A protein surface that mixes charged, polar and greasy groups poses an awkward problem: a binder must cover the nonpolar parts while replacing the water it strips from the rest. The site considered here, on a PPOX class F420-dependent enzyme from Actinomycetes, was such a surface, assembled from helices, strands and loops. The binder was a helical miniprotein of 86 residues.

Target sequence: MTTLGEAVALAQADRGLAVVSTLRADNTIQASLINAGILAHPATAETVLGFVTYGRVKLANLRQRPAVTLTFRDGWRWATVEGRAELAGPGDSPDWLGGPDQLRLLLREVFTACGGAHDNWAEYDQTMVDQGRVAVLVTPTRVYSNG

Starting binder: GAAQRFLSLLEDVDRVLQKPENRELIRQLIAAARDAIARGDGEAVDDVKELFSFYRNPFYNDLSDPADKEEMRRRWQALSREIRKR

A model of the two together, with the target as the first chain:
């Protein structure tokens, strides 16, 4: 049985990269690269995957169809997480998100969970605002691998 | 345009990075950005920008001259504001 932590650890040799796959309205798949990590869900404390993005296509897909797949790999080794996305961003306000200050801190937490390193949080926060960044939290429904 | 200015920023960062692992990564981002620009694929350019944004602070801390660090930061912030406008 593959854990979320084991899946994410595969990407450490590949700079934390994962392929995220989302569904378009016509049921075709859009795929892209992101940095993903694990964290405790802010409301439930359950372990979830997270990433931070401004990608318009993937965000539009997830707003309408929250099914998402992330694939992690290290050479011949791979792991896949299927789950459901929840968005927290300037135009995405889930019930547990108290406001802009909580979003700012969540974006930092997700970035750090992804393995990001930053020593100027004011600059980081300004970049997130400038880009319209969204935190994507994925509650896993299936985790599988070739190991 | 903005895509060419982003590529120019990456190329300038590459010229002043010290650590081999950072130069390896920036060269991969440069190659991806060049390919996306050549194909006219704005979404792919945005994907490369997102990846650069994730790794940028380690790059800035690998520049010895504070003036270079500040210039690269300012250029990136300008490009970031343009992302919201599209």
């Amino acid at each position: 049985m593959t854990t979320l932590g084991e899946a994410v650890a595969l990407a450490q040799a590949d700079r934390g990269l994962a392929v995220v796959s989302t569904l378009r309205a016509d049921n075709t798949i859009q795929a892209s690269l992101i940095n993903a990590g694990i964290l405790a869900h802010p409301a439930t404390a359950e372990t979830v995957l997270g990433f931070v993005t401004y990608g318009r296509v993937k965000l539009a897909n997830l707003r309408q169809r929250p099914a998402v797949t992330l694939t992690f790999r290290d050479g011949w080794r791979w792991a896949t997480v299927e789950g459901r996305a929840e968005l927290a961003g300037p135009g995405d306000s889930p019930d547990w998100l108290g406001g802009p200050d909580q979003l700012r801190l969540l974006l930092r937490e997700v970035f750090t969970a992804c393995g990001g390193a930053h020593d100027n949080w004011a600059e980081y926060d300004q970049t997130m605002v400038d880009q319209g960044r969204v935190a994507v939290l994925v509650t896993p429904t299936r985790v599988y691998s070739n190991g | 345009g903005a895509a060419q200015r982003f590529l120019s920023l990456l190329e300038d960062v590459d010229r002043v990075l010290q650590k081999p692992e950072n130069r390896e990564l920036i060269r991969q981002l440069i190659a991806a950005a060049r390919d996306a620009i050549a194909r006219g694929d704005g979404e792919a350019v945005d994907d490369v920008k997102e990846l650069f944004s994730f790794y940028r602070n380690p790059f800035y801390n690998d520049l010895s001259d504070p003036a270079d660090k500040e210039e690269m930061r300012r250029r990136w912030q300008a490009l970031s504001r343009e992302i919201r406008k599209r």

All structures were computed, and every effect on binding was a prediction from how the modelled interface was judged, not a measurement.

At the start, the binder's third helix ran past the target's strands and adjoining loops, with binder E50 against target T53, Y54 and R133, and binder F54 against target N35, F111 and C114 to G116. Its fourth helix lay along target E123 to G132. Each mutant was compared with the parent, the best design up to that point. Mutations always refer to the binder.

The first mutant, N57S, made predicted binding much weaker. The asparagine, on the third helix, had rested against target H118 and hydrogen-bonded to target D119. Serine kept only the histidine contact, and neighbouring binder R56 no longer packed against target T127. In these surroundings, the shorter side chain apparently could not reach its polar partner.

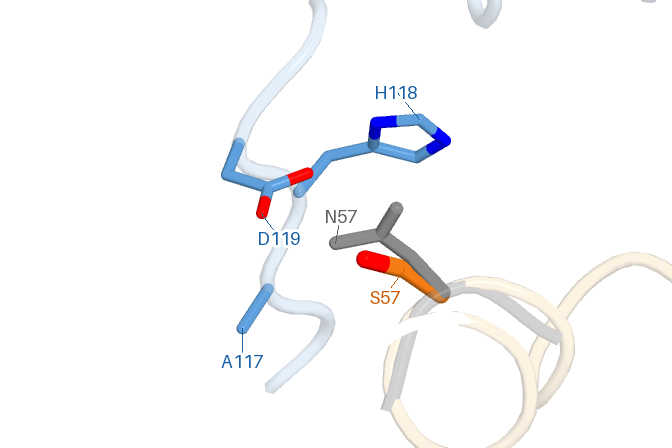
N57S beside target A117, H118 and D119, with the old side chain gray, the new one orange and target residues blue. Here and below, any dashes link polar atoms that lie close in one sampled model; the discussion ignores those that don't recur across predictions.

With E50M+S80K+R86T, the modelled interaction weakened sharply, and the binder could not be placed reliably. In the parent, binder E50 had hydrogen-bonded to target T53 and formed a salt bridge with target R133, roles that methionine cannot fill. Binder S80 had bonded to target Q131, and the terminal binder R86 to target R56 through a backbone bond. No single loss could be blamed.

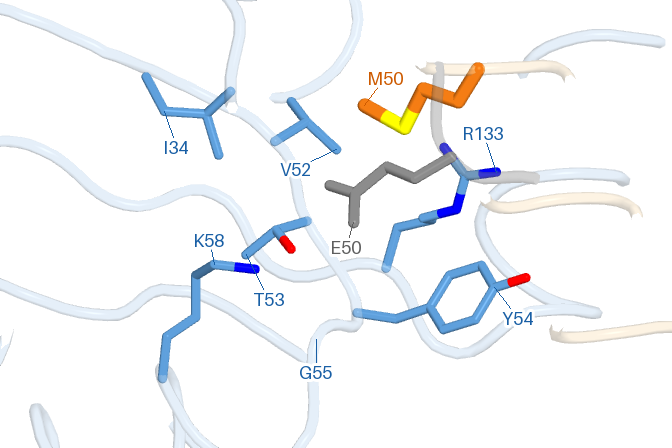
E50M among target T53, Y54, K58 and R133.

Q77R left predicted binding essentially unchanged. The glutamine, on the fourth helix, had only grazed target E123 and D130, whereas arginine reached target Q126 and formed a salt bridge with D130. An exposed ion pair may do little more than repay the cost of shedding water. The parent was retained.

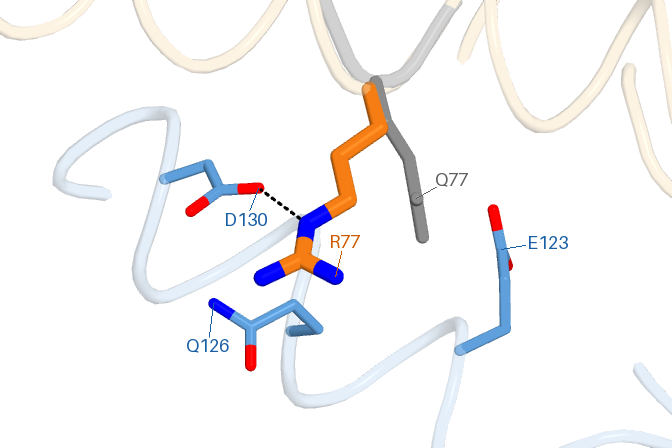
Q77R with target E123, Q126 and D130.

S53D gave stronger predicted binding. The serine, on the third helix, had sat just at the edge of target T127, Q131 and R133, and aspartate formed a salt bridge with R133. Placing a carboxylate beside this arginine was the likely benefit, although binder R56 lost its packing against T127. This mutant became the parent.

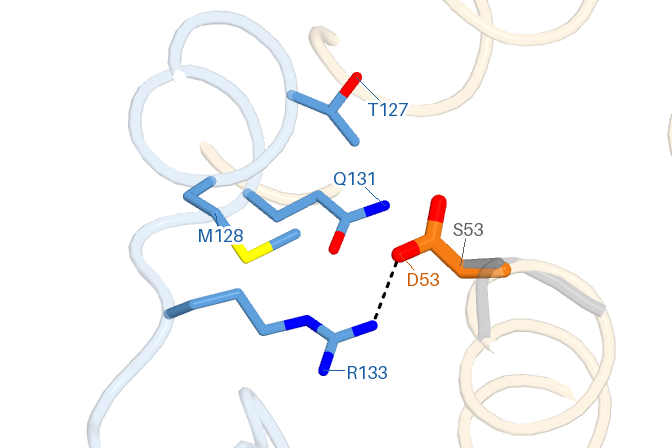
S53D near target T127, M128, Q131 and R133.

D47P+N57H+W76Q made the modelled interaction far weaker. Proline touched target S32 but gave up the aspartate's salt bridge to target K58, and it may have distorted the third helix, since it lacks a backbone NH. Histidine hydrogen-bonded to target H118 in place of D119, while binder position 76 remained peripheral. Nearby binder E43 and D46 also lost contacts, consistent with a disturbed helix.

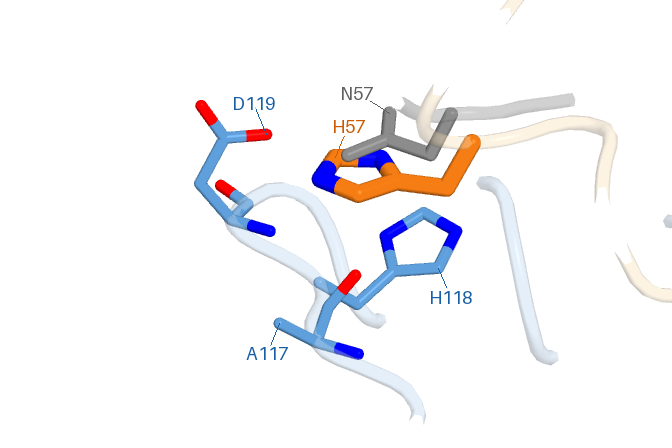
N57H next to target A117, H118 and D119.

Predicted binding was also much weaker for E43R+R73I, which yielded no trustworthy docked arrangement. Binder E43 had lain against target V57, and binder R73 had formed a salt bridge with target E123. One mutation reversed a charge near the target's basic R56 and K58, and the other removed an ion pair. Either could have mattered.

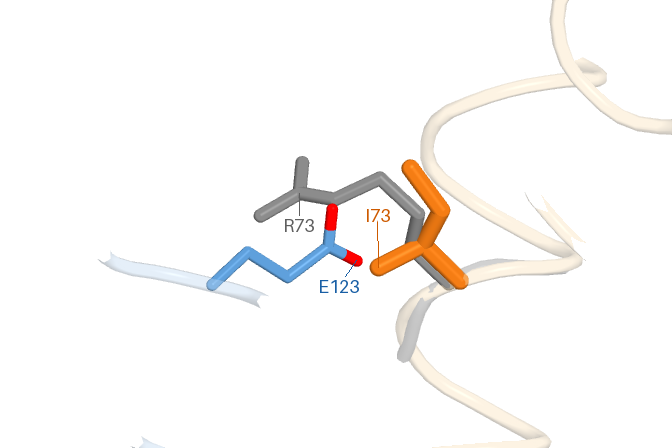
R73I beside target E123, with the mutant laid onto the parent's pose.

For E50S+L51F+F54V, the modelled interaction became much weaker. Phenylalanine at binder position 51 extended the leucine's contact with target L33 to L17, I34 and N35. However, serine hardly reached the glutamate's partners, target T53, Y54 and R133, and valine fell short of the patch around target F111. Extra packing at one position evidently did not offset shrinking the side chains around it.

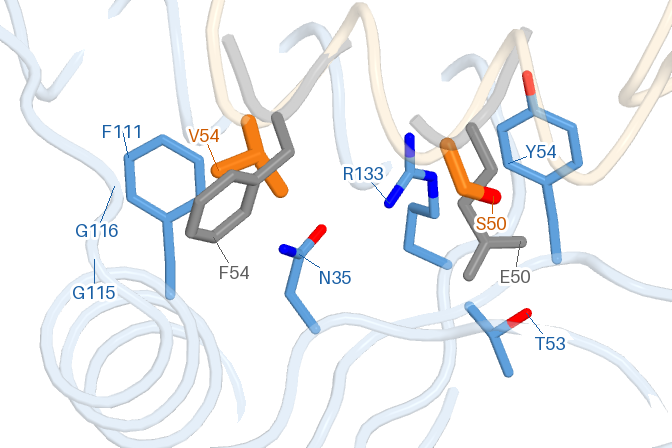
E50S and F54V with target N35, T53, Y54, F111, G116 and R133.

L25T made no appreciable difference to predicted binding. The leucine, on the second helix, had leaned on target R15, and threonine made no lasting contact. Binder F54 picked up packing against R15, which may have compensated. The leucine contact looked dispensable, but the parent stayed as it was.

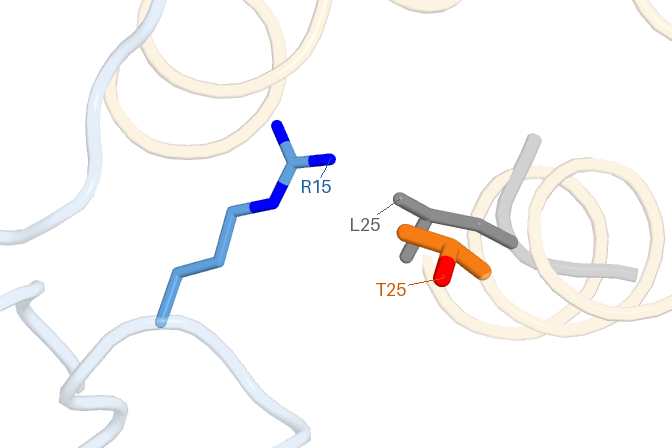
L25T near target R15.

E50L+R56Q+N61P weakened the modelled interaction severely, leaving the binder's position uncertain. Leucine could not supply the side-chain hydrogen bonds of binder E50 around target T53 and Y54. Glutamine removed the charge that had paired with target E123, and proline removed the amide that had bonded to target D119. Every mutant lacking E50 had fared badly, though each carried other mutations too.

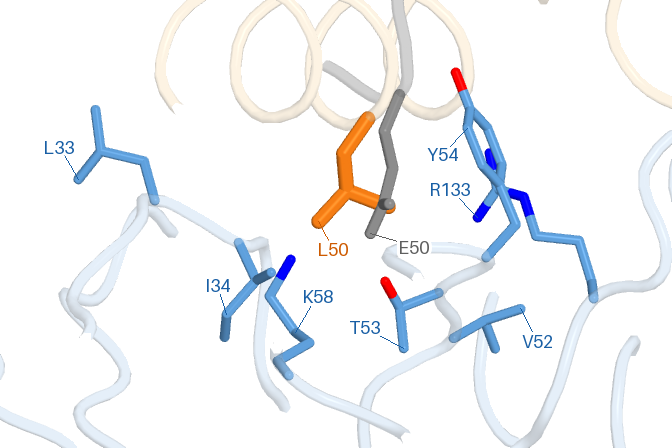
E50L among target T53, Y54, K58 and R133, with the mutant laid onto the parent's pose.

R56Y+N57S+Q77R strengthened predicted binding. Tyrosine gave up the arginine's bonds to target E123 and T127 and packed against target H118, which serine also touched and binder W76 now reached. The new binder R77 bonded to target T127 and paired with D130, while binder D53 gained hydrogen bonds to target Y54 and Q131.

In the starting design, N57S alone had been harmful and Q77R alone neutral, so context mattered. Aromatic packing around the target histidine plausibly made the asparagine unnecessary, but R56Y was never tested alone. All three mutations passed into the new parent.

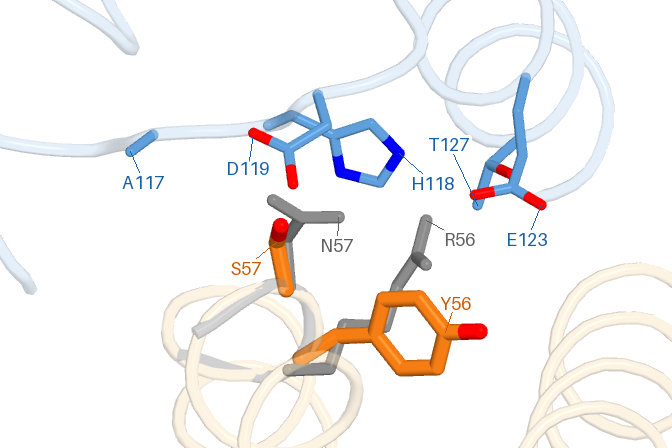
R56Y and N57S with target H118, D119, E123 and T127.

F54T+R86Y led to far weaker predicted binding. Threonine hydrogen-bonded to target N35 but abandoned the phenylalanine's contacts with target F111, C114, G115 and G116. Glycines leave the backbone exposed, a surface that suits a flat ring better than a small branched group. The terminal tyrosine also lost the backbone bond to target R56, so the causes could not be separated.

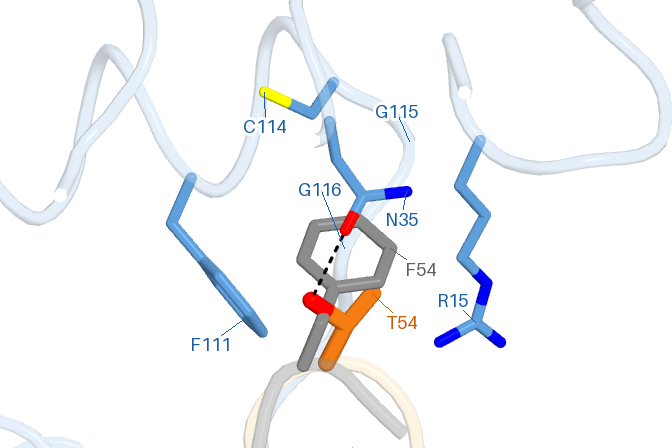
F54T with target N35, F111, C114, G115 and G116.

With D46N+R86Y, the modelled interaction held about level, and the parent was kept. Asparagine packed against target Y54, which the aspartate had only brushed, while the terminal tyrosine had no steady partner. Tolerance of R86Y here suggested that F54T had caused the previous loss.

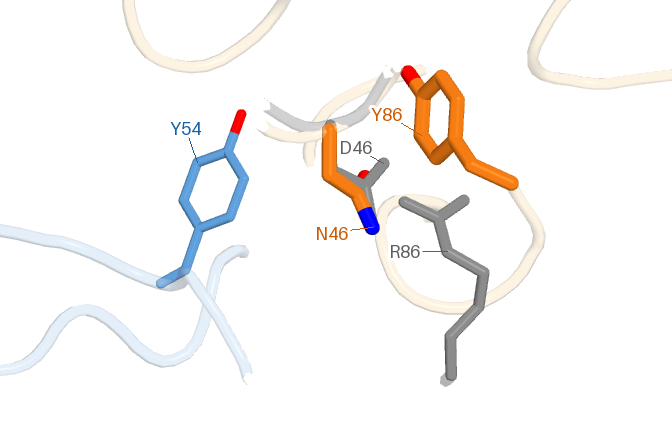
D46N and R86Y with target Y54, the parent binder laid onto the mutant's pose.

Predicted binding became much weaker with E21K+F54Y+I83L. Lysine, on the second helix, lost a backbone hydrogen bond to target R15 and put a positive charge near that arginine. The new tyrosine kept target N35, F111 and C114 but not the glycines, perhaps because its hydroxyl displaced the ring. Leucine largely withdrew from target Y54 and Q131, where the isoleucine had packed. Each was a plausible contributor.

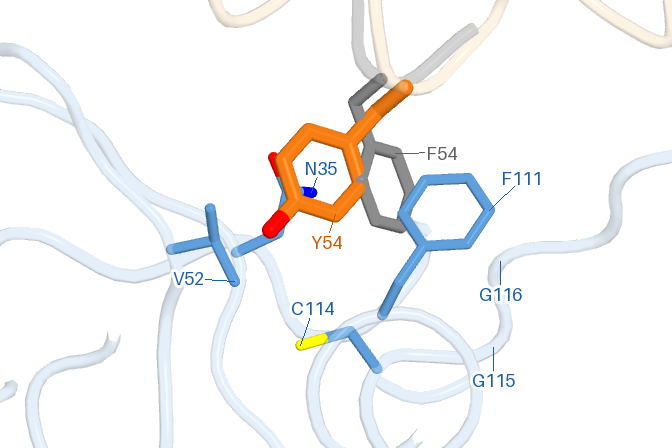
F54Y with target N35, V52, F111, C114, G115 and G116.

E21K+L25H likewise made the modelled interaction much weaker. Neither new residue held on to target R15, and binder L51 lost its packing against target L33. Because L25T had surrendered the leucine contact harmlessly, suspicion fell on the charge reversal or on the histidine itself. The recurrence of E21K also made the previous mutant poor evidence against F54Y.

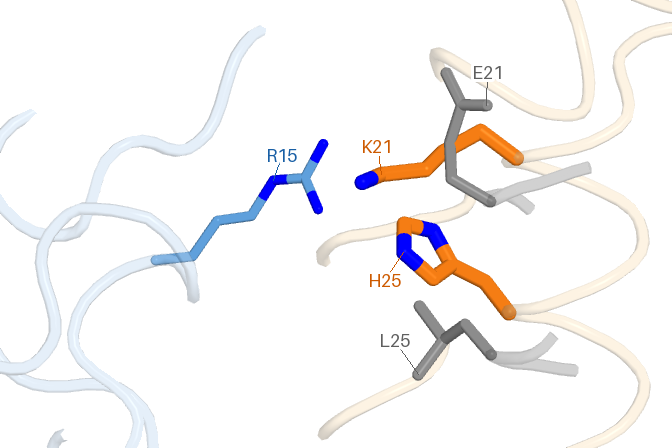
E21K and L25H near target R15.

For A2Y+Y60R, predicted binding was stronger. Neither position, on the first and third helices respectively, made steady contact with the target before or after. Elsewhere, binder D46 gained a salt bridge to target R56, and binder S57 a hydrogen bond to the backbone of target D119. The effect seemed indirect, and the contacts did not reveal its cause. Both mutations were carried forward.

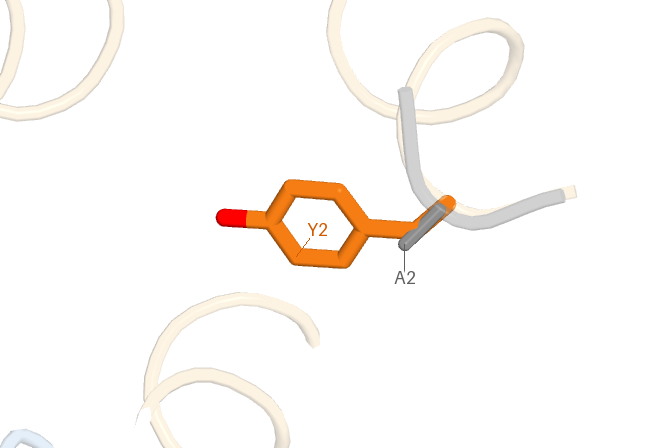
A2Y, with no target residue close enough to be drawn.

L51K+Y56W+S57Q produced a far weaker modelled interaction. Lysine reached target L17 and L33, bringing a charge to a greasy spot. Tryptophan lost the tyrosine's packing against target H118, although glutamine hydrogen-bonded to H118 and D119. The salt bridge from binder D47 to target K58 also disappeared. New polar bonds apparently could not make up for the poorer fit.

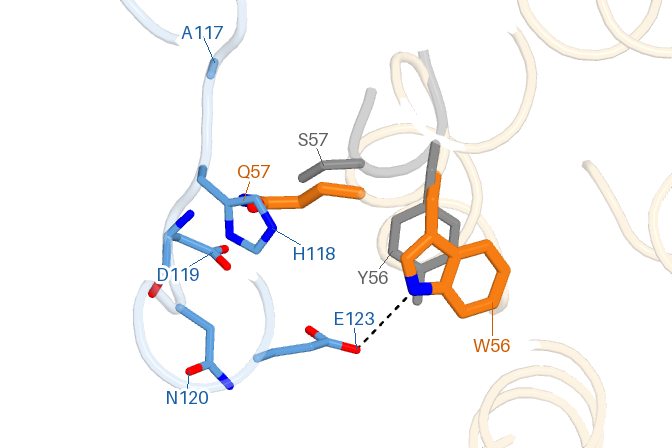
Y56W and S57Q with target H118, D119, N120 and E123.

S57A+W76Y had no clear effect on predicted binding, so the parent remained. Alanine still touched target H118 but lost the bond to the D119 backbone, and the new tyrosine kept only target T127 of the tryptophan's partners. Binder Y56 traded H118 for a hydrogen bond to target E123, and binder R60 paired with target D119 and E123. Gains and losses may have cancelled.

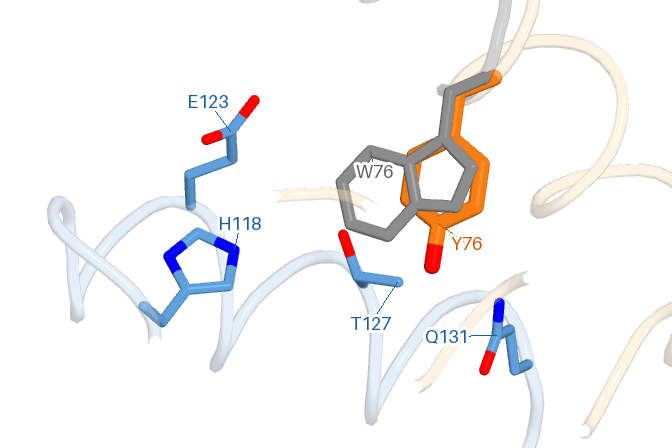
W76Y with target H118, E123, T127 and Q131.

After R77Y, the modelled interaction was about as strong as before. Tyrosine exchanged the arginine's bonds to target T127 and D130 for packing and a hydrogen bond with target E123. As with Q77R, the salt bridge to D130 seemed optional. The mutation was not kept.

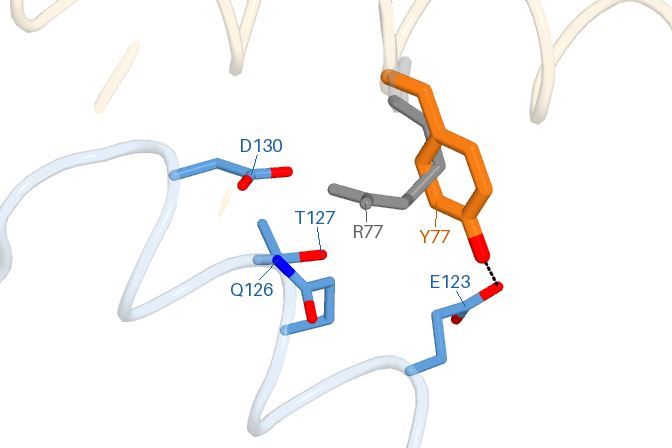
R77Y with target E123, Q126, T127 and D130.

The best design overall was therefore the A2Y+Y60R mutant, which differed from the start by A2Y+S53D+R56Y+N57S+Y60R+Q77R. Its predicted binding was far stronger than that of the starting design, and its interface was modelled with confidence.

Final binder: GYAQRFLSLLEDVDRVLQKPENRELIRQLIAAARDAIARGDGEAVDDVKELFDFYYSPFRNDLSDPADKEEMRRRWRALSREIRKR

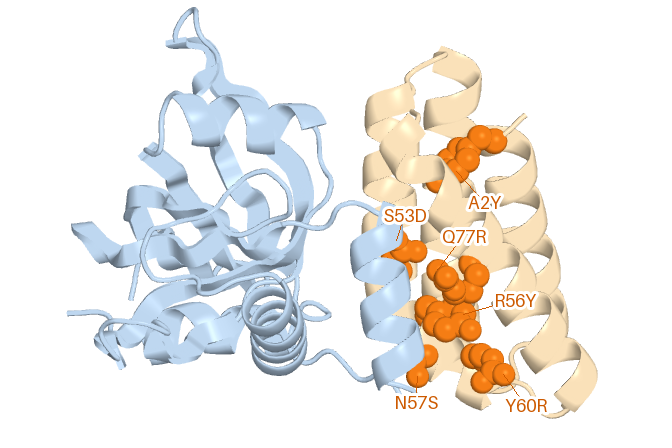
The final complex, with the target pale blue, the binder pale orange and side chains that differ from the start as orange spheres.

The predictions favored a third helix that presented acids to the target's basic residues. Binder D53 against target R133 was the one gain traced to a single mutation. Beside it, binder E50 bonded to target T53 and Y54, while binder D47 paired with target K58. The same helix supplied nonpolar packing, with binder L51 on target L33 and binder F54 over target F111 and the glycine loop. Evidence for E50, D47, L51 and F54 came from combined mutations and was less certain.

Around target H118, the predictions favored binder Y56 together with a small residue at position 57, supported by an aromatic residue at 76. Along the fourth helix, the favored design kept binder R73 by target E123, S80 and R84 by target Q131, and I83 against target Y54. Binder positions 25, 46, 77 and 86 each tolerated some substitution.

The predictions argued against replacing the acid at binder position 50, shrinking the ring at 54, or shortening N57 without accompanying changes. More tentatively, they disfavored prolines in the third helix and positive charges at binder positions 21, 43 and 51.